Side-chain recognition between a minibinder and Aphanomyces Aste57867_21078

The surface that the binder covers on the Aphanomyces protein Aste57867_21078 is largely helical. It is rich in aromatic and aliphatic side chains, with scattered polar groups and several arginines and lysines.

The target sequence is: MLSPEQSILGGVFSAMGLATLFFPGLVHEYGFEKAFVGAEPASPAMLIMIQCFGSQAALCGLTILSTKWTRRSYRNFALAMVPYLVFDVYALAKGMCTPFGAIGDGIGNVIFVSCCYVGYYRRDKDDGKPLLKH

The starting minibinder, 91 residues long, is: HDEDDDEDEVEEVLEIIEELEEESDELFIILFYGYWIAIFIAMDPAPGGDPESQFLIMMVSQYVMRVILMLMLLRDEEAEEREEELEELAR

Co-folded model of the target and the binder:
């Protein structure tokens, strides 16, 4: 049975990815500023890029749900998510993403880091594994 | 037969493996953050920057970063399985 933290992390990742994959027009319309992507309807190339991004996120979520996570896994993923949080702030500040898009992605990334934090400390207590640190 | 020597040898090997894994994790994280710095530099609106290039860089870089994250997760799982096998042999 997967831990609650891993299930939430992978489930939210997959759900966001699948939503982006199946509804790329909505992501284009509401997630990006018109000054950044243009007021015109999304080109087929733009939609494909958004769908590829969504499918990759869904695949990442499925990978999370399909792998055995340890304390290392939670730590490493949390560290890897920090640049994503910075990117959300950057994209909003530069007028690339709408507040809706930046907040939506940012809330997801905060959930991911929080799940990793809880999983890191709960996993250490539950495993009782004598890991030697340097 | 001397079980204490065998246990000590396996324990030493496990400690070396753990150190190597931690050093590998540290290197991976440093390279991951370094790649992010390169992305931010490429996204910076310097003279000649345009929105189409920034959108392309944004989407492609997120692709690459997600693939890298998935590879890290698979590597961490493989390393854990190896450690469990060695611990089993030590018991």
């Amino acid at each position: 049975m997967l831990s609650p933290e891993q299930s939430i992390l992978g489930g939210v990742f997959s759900a966001m990815g699948l939503a982006t994959l199946f509804f790329p027009g909505l992501v284009h319309e509401y997630g990006f500023e018109k000054a950044f992507v243009g007021a015109e309807p999304a080109s087929p190339a733009m939609l494909i890029m958004i769908q590829c991004f969504g499918s990759q996120a869904a695949l990442c979520g499925l990978t999370i749900l399909s792998t055995k996570w340890t304390r290392r896994s939670y730590r490493n993923f949390a560290l890897a998510m920090v640049p994503y949080l910075v990117f959300d702030v950057y994209a909003l500040a530069k007028g690339m993403c709408t507040p809706f898009g930046a907040i939506g992605d940012g809330i997801g990334n905060v959930i991911f880091v929080s799940c990793c934090y809880v999983g890191y400390y709960r996993r250490d207590k539950d495993d009782g594994k004598p890991l030697l640190k340097h | 037969h001397d079980e204490d020597d065998d246990e000590d040898e396996v324990e030493e090997v496990l400690e070396i493996i753990e150190e190597l894994e931690e050093e590998s994790d540290e290197l991976f994280i440093i390279l991951f953050y370094g790649y992010w710095i390169a992305i931010f530099i490429a996204m910076d609106p310097a003279p000649g920057g345009d929105p189409e290039s920034q959108f392309l860089i944004m989407m492609v870089s997120q692709y690459v970063m997600r693939v890298i994250l998935m590879l890290m997760l698979l590597r961490d799982e493989e390393a854990e399985e190896r450690e469990e096998e060695l611990e089993e042999l030590a018991r």

All structures and outcomes described here are computed predictions, and none has been tested in the laboratory. Each design introduces mutations into the best binder so far, called the reference. The first reference is the starting sequence, which cannot be placed reliably on the target.

M43L+Q62G+M65H is computed to be favorable and becomes the reference. The binder now takes up a defined position, with its Leu43 against target Phe87 and Tyr90 and its His65 against target Tyr84. Binder Gly62 only grazes target Phe53 and Tyr84, so removing the glutamine may make room, though no single mutation can be credited.

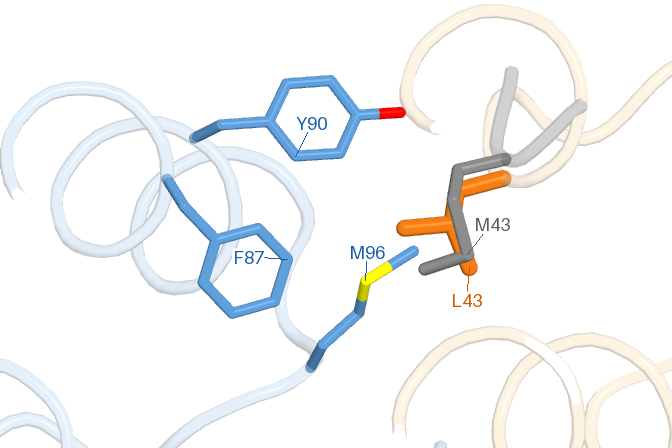
M43L beside target Phe87 and Tyr90, with the old side chain gray, the new one orange and target residues blue. Throughout, dashed lines are the polar contacts of just the one model drawn; the discussion ignores those that don't recur across predictions.

D76H+E77D is also computed to be favorable and is carried forward. Binder position 76 exchanges a salt bridge with target Arg72 for packing against that arginine and a hydrogen bond to target Asn76. The shorter acid at 77 stays against target Thr67 and gains a hydrogen bond to the Lys68 backbone. These bonds may outweigh the lost ion pair.

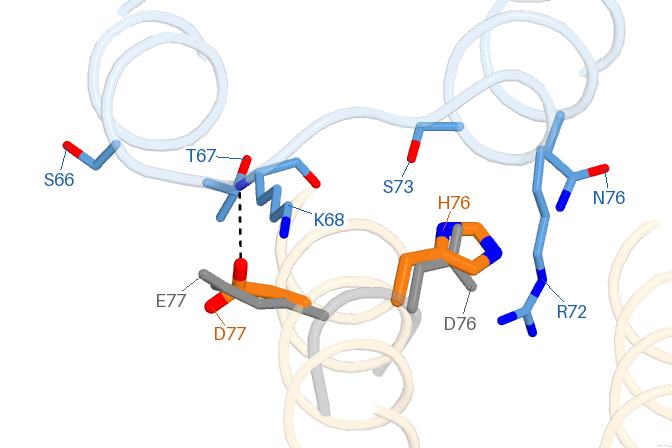
D76H+E77D with target Thr67, Lys68, Arg72 and Asn76.

For E21R+D44Q+F55I the computed effect is unfavorable, and the reference stands. Salt bridges to target Arg72 and Lys94 disappear, and binder Arg21 brings a like charge close to the former. Isoleucine at 55 no longer reaches target Phe32 and Ile50, so both charge pairing and hydrophobic coverage appear to suffer.

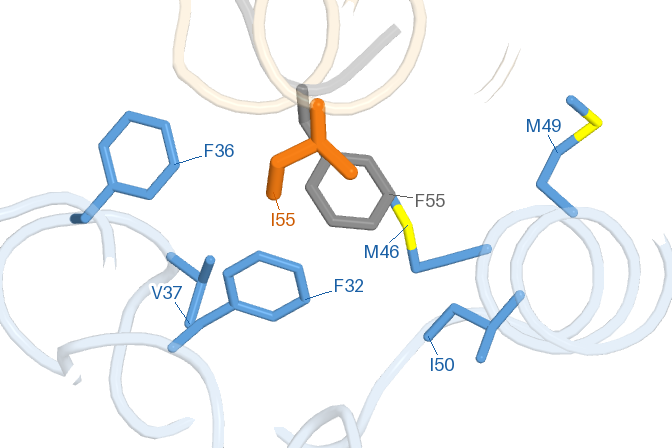
F55I among target Phe32, Phe36, Val37, Met46 and Ile50.

L43K+L69H is computed to be strongly unfavorable and is discarded. The binder loses its defined placement. Both leucines lie against target aromatic rings in the reference, Leu43 on Phe87 and Tyr90, and Leu69 on Phe77 and Tyr84. Such surroundings probably offer charged or polar groups little compensation for shedding water.

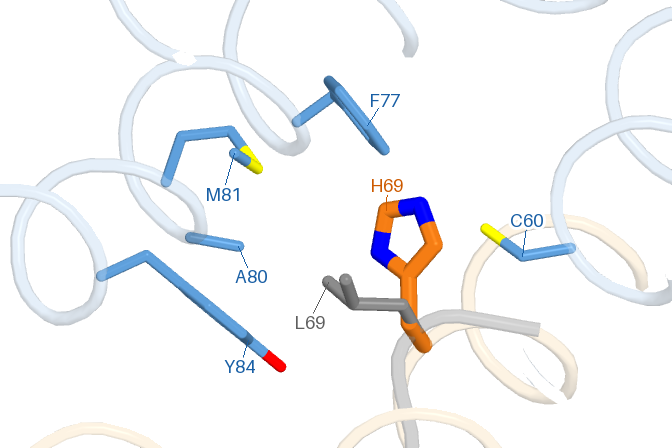
L69H near target Phe77, Met81 and Tyr84.

E21L+L73I, too, is dropped as strongly unfavorable in the computation. Leucine at 21 gives up the salt bridge to target Arg72, and neighboring binder Glu22 loses its own to target Arg75. Binder Ile73 keeps all of the leucine's partners and adds target Thr67. The lost ion pairs are the more visible explanation, although a cost from isoleucine's branching cannot be excluded.

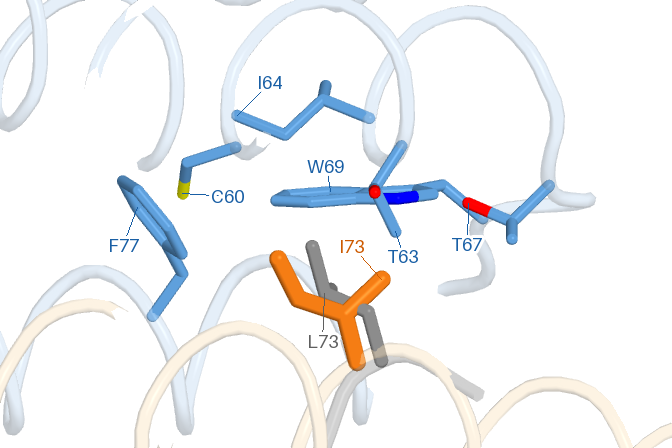
L73I among target Thr63, Ile64, Trp69 and Phe77.

W36L+F55L is computed to be unfavorable and is not kept. Binder position 36 loses target Tyr84 and Phe87 while gaining Val86, and position 55 loses target Val37 and Ile50. Leucine preserves hydrophobicity but apparently cannot span as much surface as the aromatic rings do.

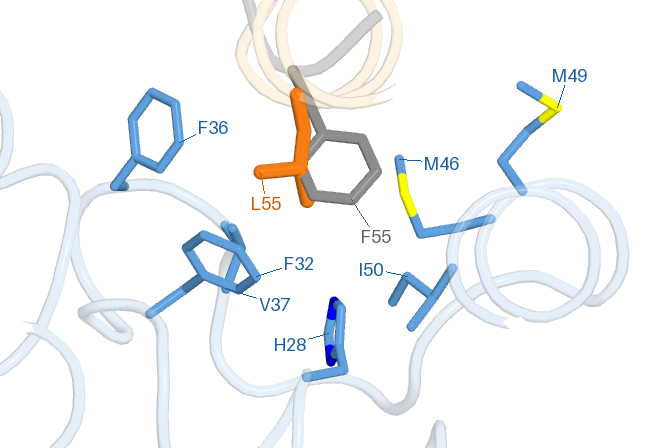
F55L with target Phe32, Phe36, Val37, Met46 and Ile50.

Y63G+L69M+L73N has a strongly unfavorable computed effect, leaving the reference in place. No reliable complex emerges. Glycine removes the ring that rests on target Gln56, methionine replaces a compact leucine, and asparagine puts a polar amide where leucine meets target Ile64, Trp69 and Phe77. Any of these could contribute.

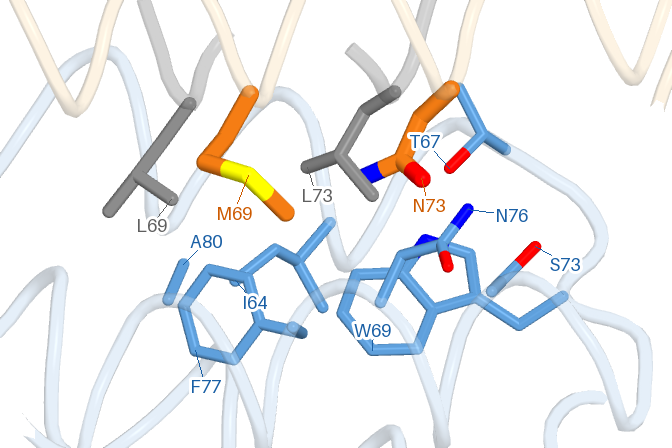
L73N and L69M near target Ile64, Trp69 and Phe77.

M58I is computed to be about neutral and is not adopted. Isoleucine retains target Phe36 and Phe87 but loses Phe32 and Met96, while binder Leu14 picks up target Leu132. The methionine's full reach seems dispensable here.

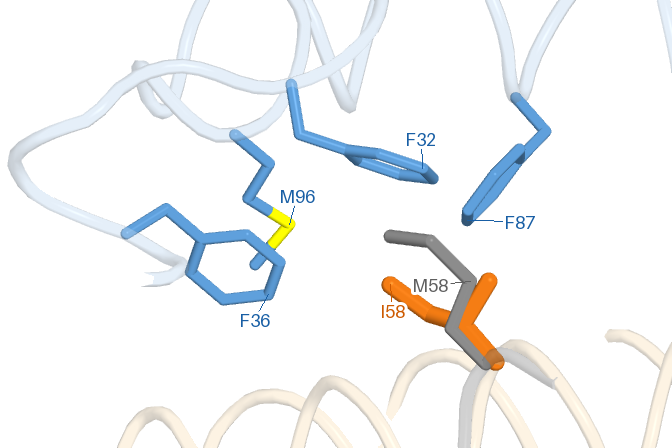
M58I among target Phe32, Phe36, Phe87 and Met96.

With Y33M+H65I, the prediction is strongly unfavorable and the design is set aside. The binder no longer settles on the target. Methionine cannot reproduce the hydrogen bond from binder Tyr33 to the backbone of target Leu79, and isoleucine removes the ring lying against target Tyr84. Either loss may matter.

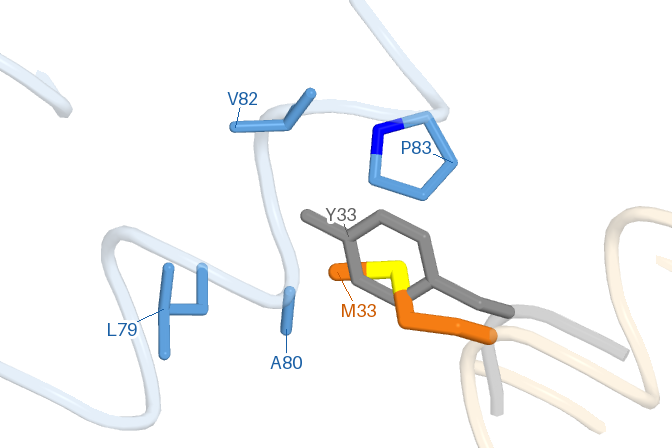
Y33M beside target Leu79 and Pro83.

E21A+F40M is computed to be strongly unfavorable and is likewise rejected. Binder Ala21 makes a backbone hydrogen bond to target Arg72 but cannot pair with its charge, and binder Glu22 again parts from target Arg75. Methionine at 40 keeps target Phe87 and Tyr90 but loses Val86. Arginine, leucine and alanine at 21 all accompany setbacks, which suggests that the acid matters, although each comes with other mutations.

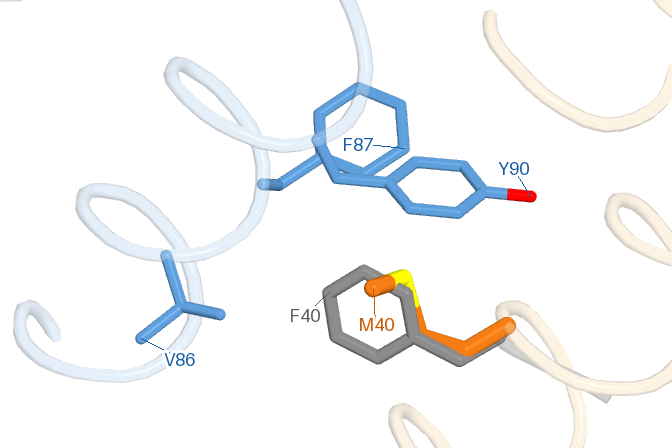
F40M with target Val86, Phe87 and Tyr90.

R66N+E87R gives a favorable computed result and a new reference. Binder Asn66 keeps target Phe13 and Ala57 while giving up Phe53, Gln56 and Cys60, and position 87 has no persistent partner before or after. Removing a large charged group from a mostly nonpolar site may help, but the contacts alone do not explain the gain.

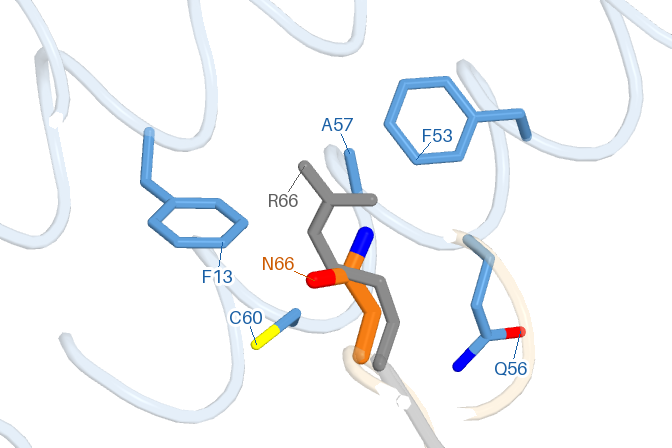
R66N among target Phe13, Phe53, Gln56, Ala57 and Cys60.

D25Y+M70L is computed to be strongly unfavorable, so the reference is unchanged. The binder's placement becomes uncertain. In the reference, its Asp25 forms salt bridges with target Arg72 and Arg75 and a hydrogen bond to Asn76, a network that bulky, neutral tyrosine is unlikely to preserve. Leucine at 70 might also fit target Leu59, Cys60 and Thr63 less well than methionine.

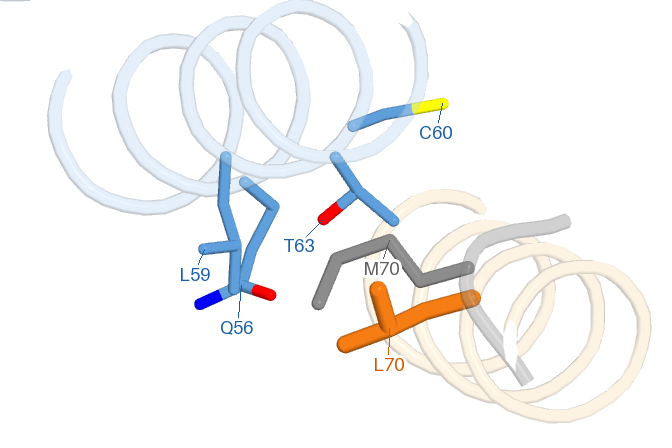
M70L near target Leu59, Cys60 and Thr63.

E7V+M70Q is computed to be favorable, and both mutations are retained. Binder Gln70 preserves the methionine's packing and adds hydrogen bonds to target Thr63 and the Gln56 backbone, plausibly because it combines similar length with a polar tip. Binder Val7 trades a salt bridge with target Lys133 for packing against Leu132 and Lys133, and may share in the gain.

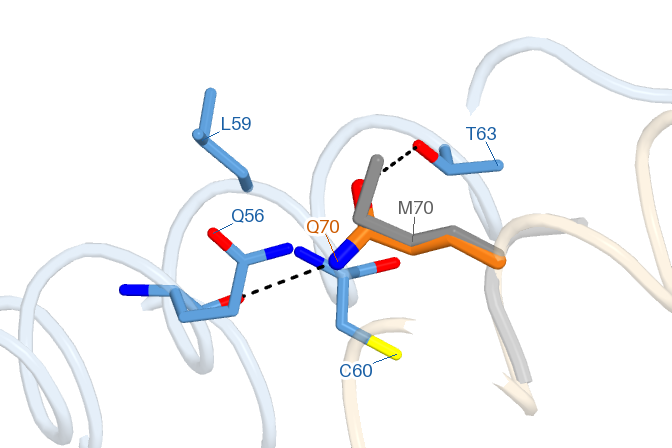
M70Q with target Gln56, Leu59, Cys60 and Thr63.

Q54V comes out strongly unfavorable in the computation and is abandoned. Valine touches the same target residues as glutamine, Phe36 and Met96, so the local contacts offer no explanation. Other contacts shift both ways, with binder Leu43 losing target Phe87. Valine's lower helix propensity is one possible cause.

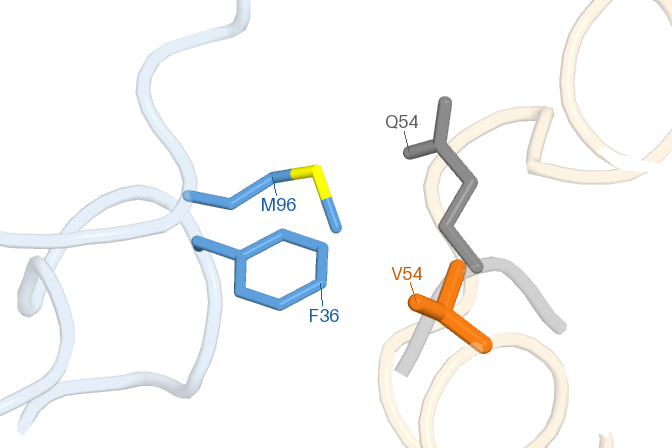
Q54V beside target Phe36 and Met96.

V67K is computed to be favorable and joins the reference. Lysine lies against target Gln56, as valine does. Elsewhere, binder Asp25 gains packing with target Arg72 and Asn76, binder Phe32 moves from target Pro83 to Tyr84, and binder Gln70 loses its hydrogen bond to target Thr63. The benefit may be indirect, perhaps because lysine suits a helix better.

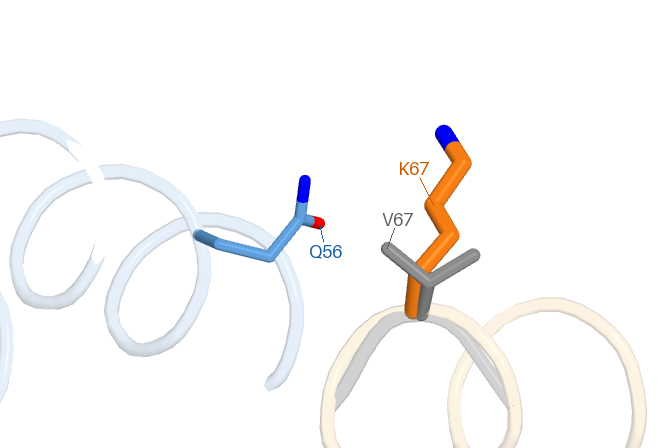
V67K beside target Gln56.

R91N makes essentially no computed difference and is not taken up. The terminal asparagine touches target Lys133, whereas the arginine has no lasting contact. Binder Glu83 gains a salt bridge to target Lys129, while binder Leu43 loses a backbone hydrogen bond to target Tyr90, changes that may offset one another.

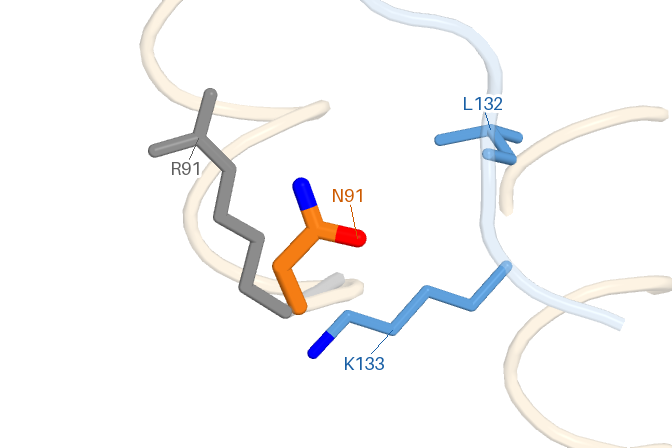
R91N near target Leu132 and Lys133.

The best design carries E7V+M43L+Q62G+M65H+R66N+V67K+M70Q+D76H+E77D+E87R. It is computed to be far more favorable than the start, with a confidently predicted interface.

Its sequence is: HDEDDDVDEVEEVLEIIEELEEESDELFIILFYGYWIAIFIALDPAPGGDPESQFLIMMVSGYVHNKILQLMLLRHDEAEEREEELRELAR

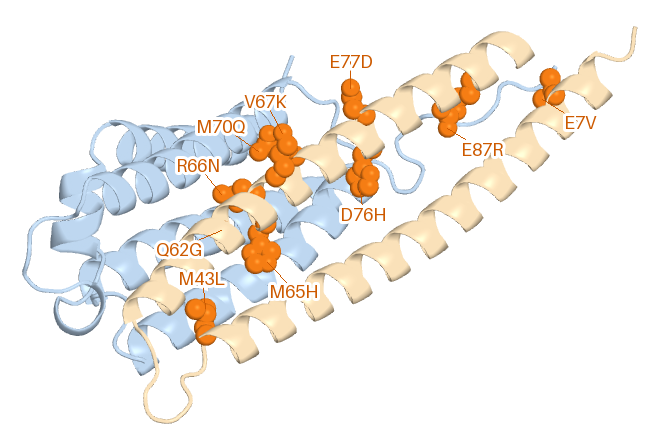
The whole final complex, with the target pale blue, the binder pale orange and side chains that differ from the start as orange spheres.

The predictions favor a binder that combines broad hydrophobic coverage with matched polar groups, although most of the evidence comes from combined mutations. On the binder's first helix, Tyr33, Trp36, Phe40 and Leu43 cover the target from Leu79 to Tyr90. Acids at binder positions 21, 25 and 44 meet target Arg72, Arg75 and Lys94. On the second helix, the preferred set includes Phe55 in the nonpolar patch around target Phe36, Gly62 and His65 near target Tyr84, and leucines at 69 and 73 against target Phe77. Hydrogen-bonding side chains suit binder positions 66, 70, 76 and 77, and glutamine at 54 and lysine at 67 each fare better than valine. The predictions argue against removing the acids that face the target's arginines, shrinking the large aromatic side chains, or putting polar groups in place of leucines 43, 69 and 73.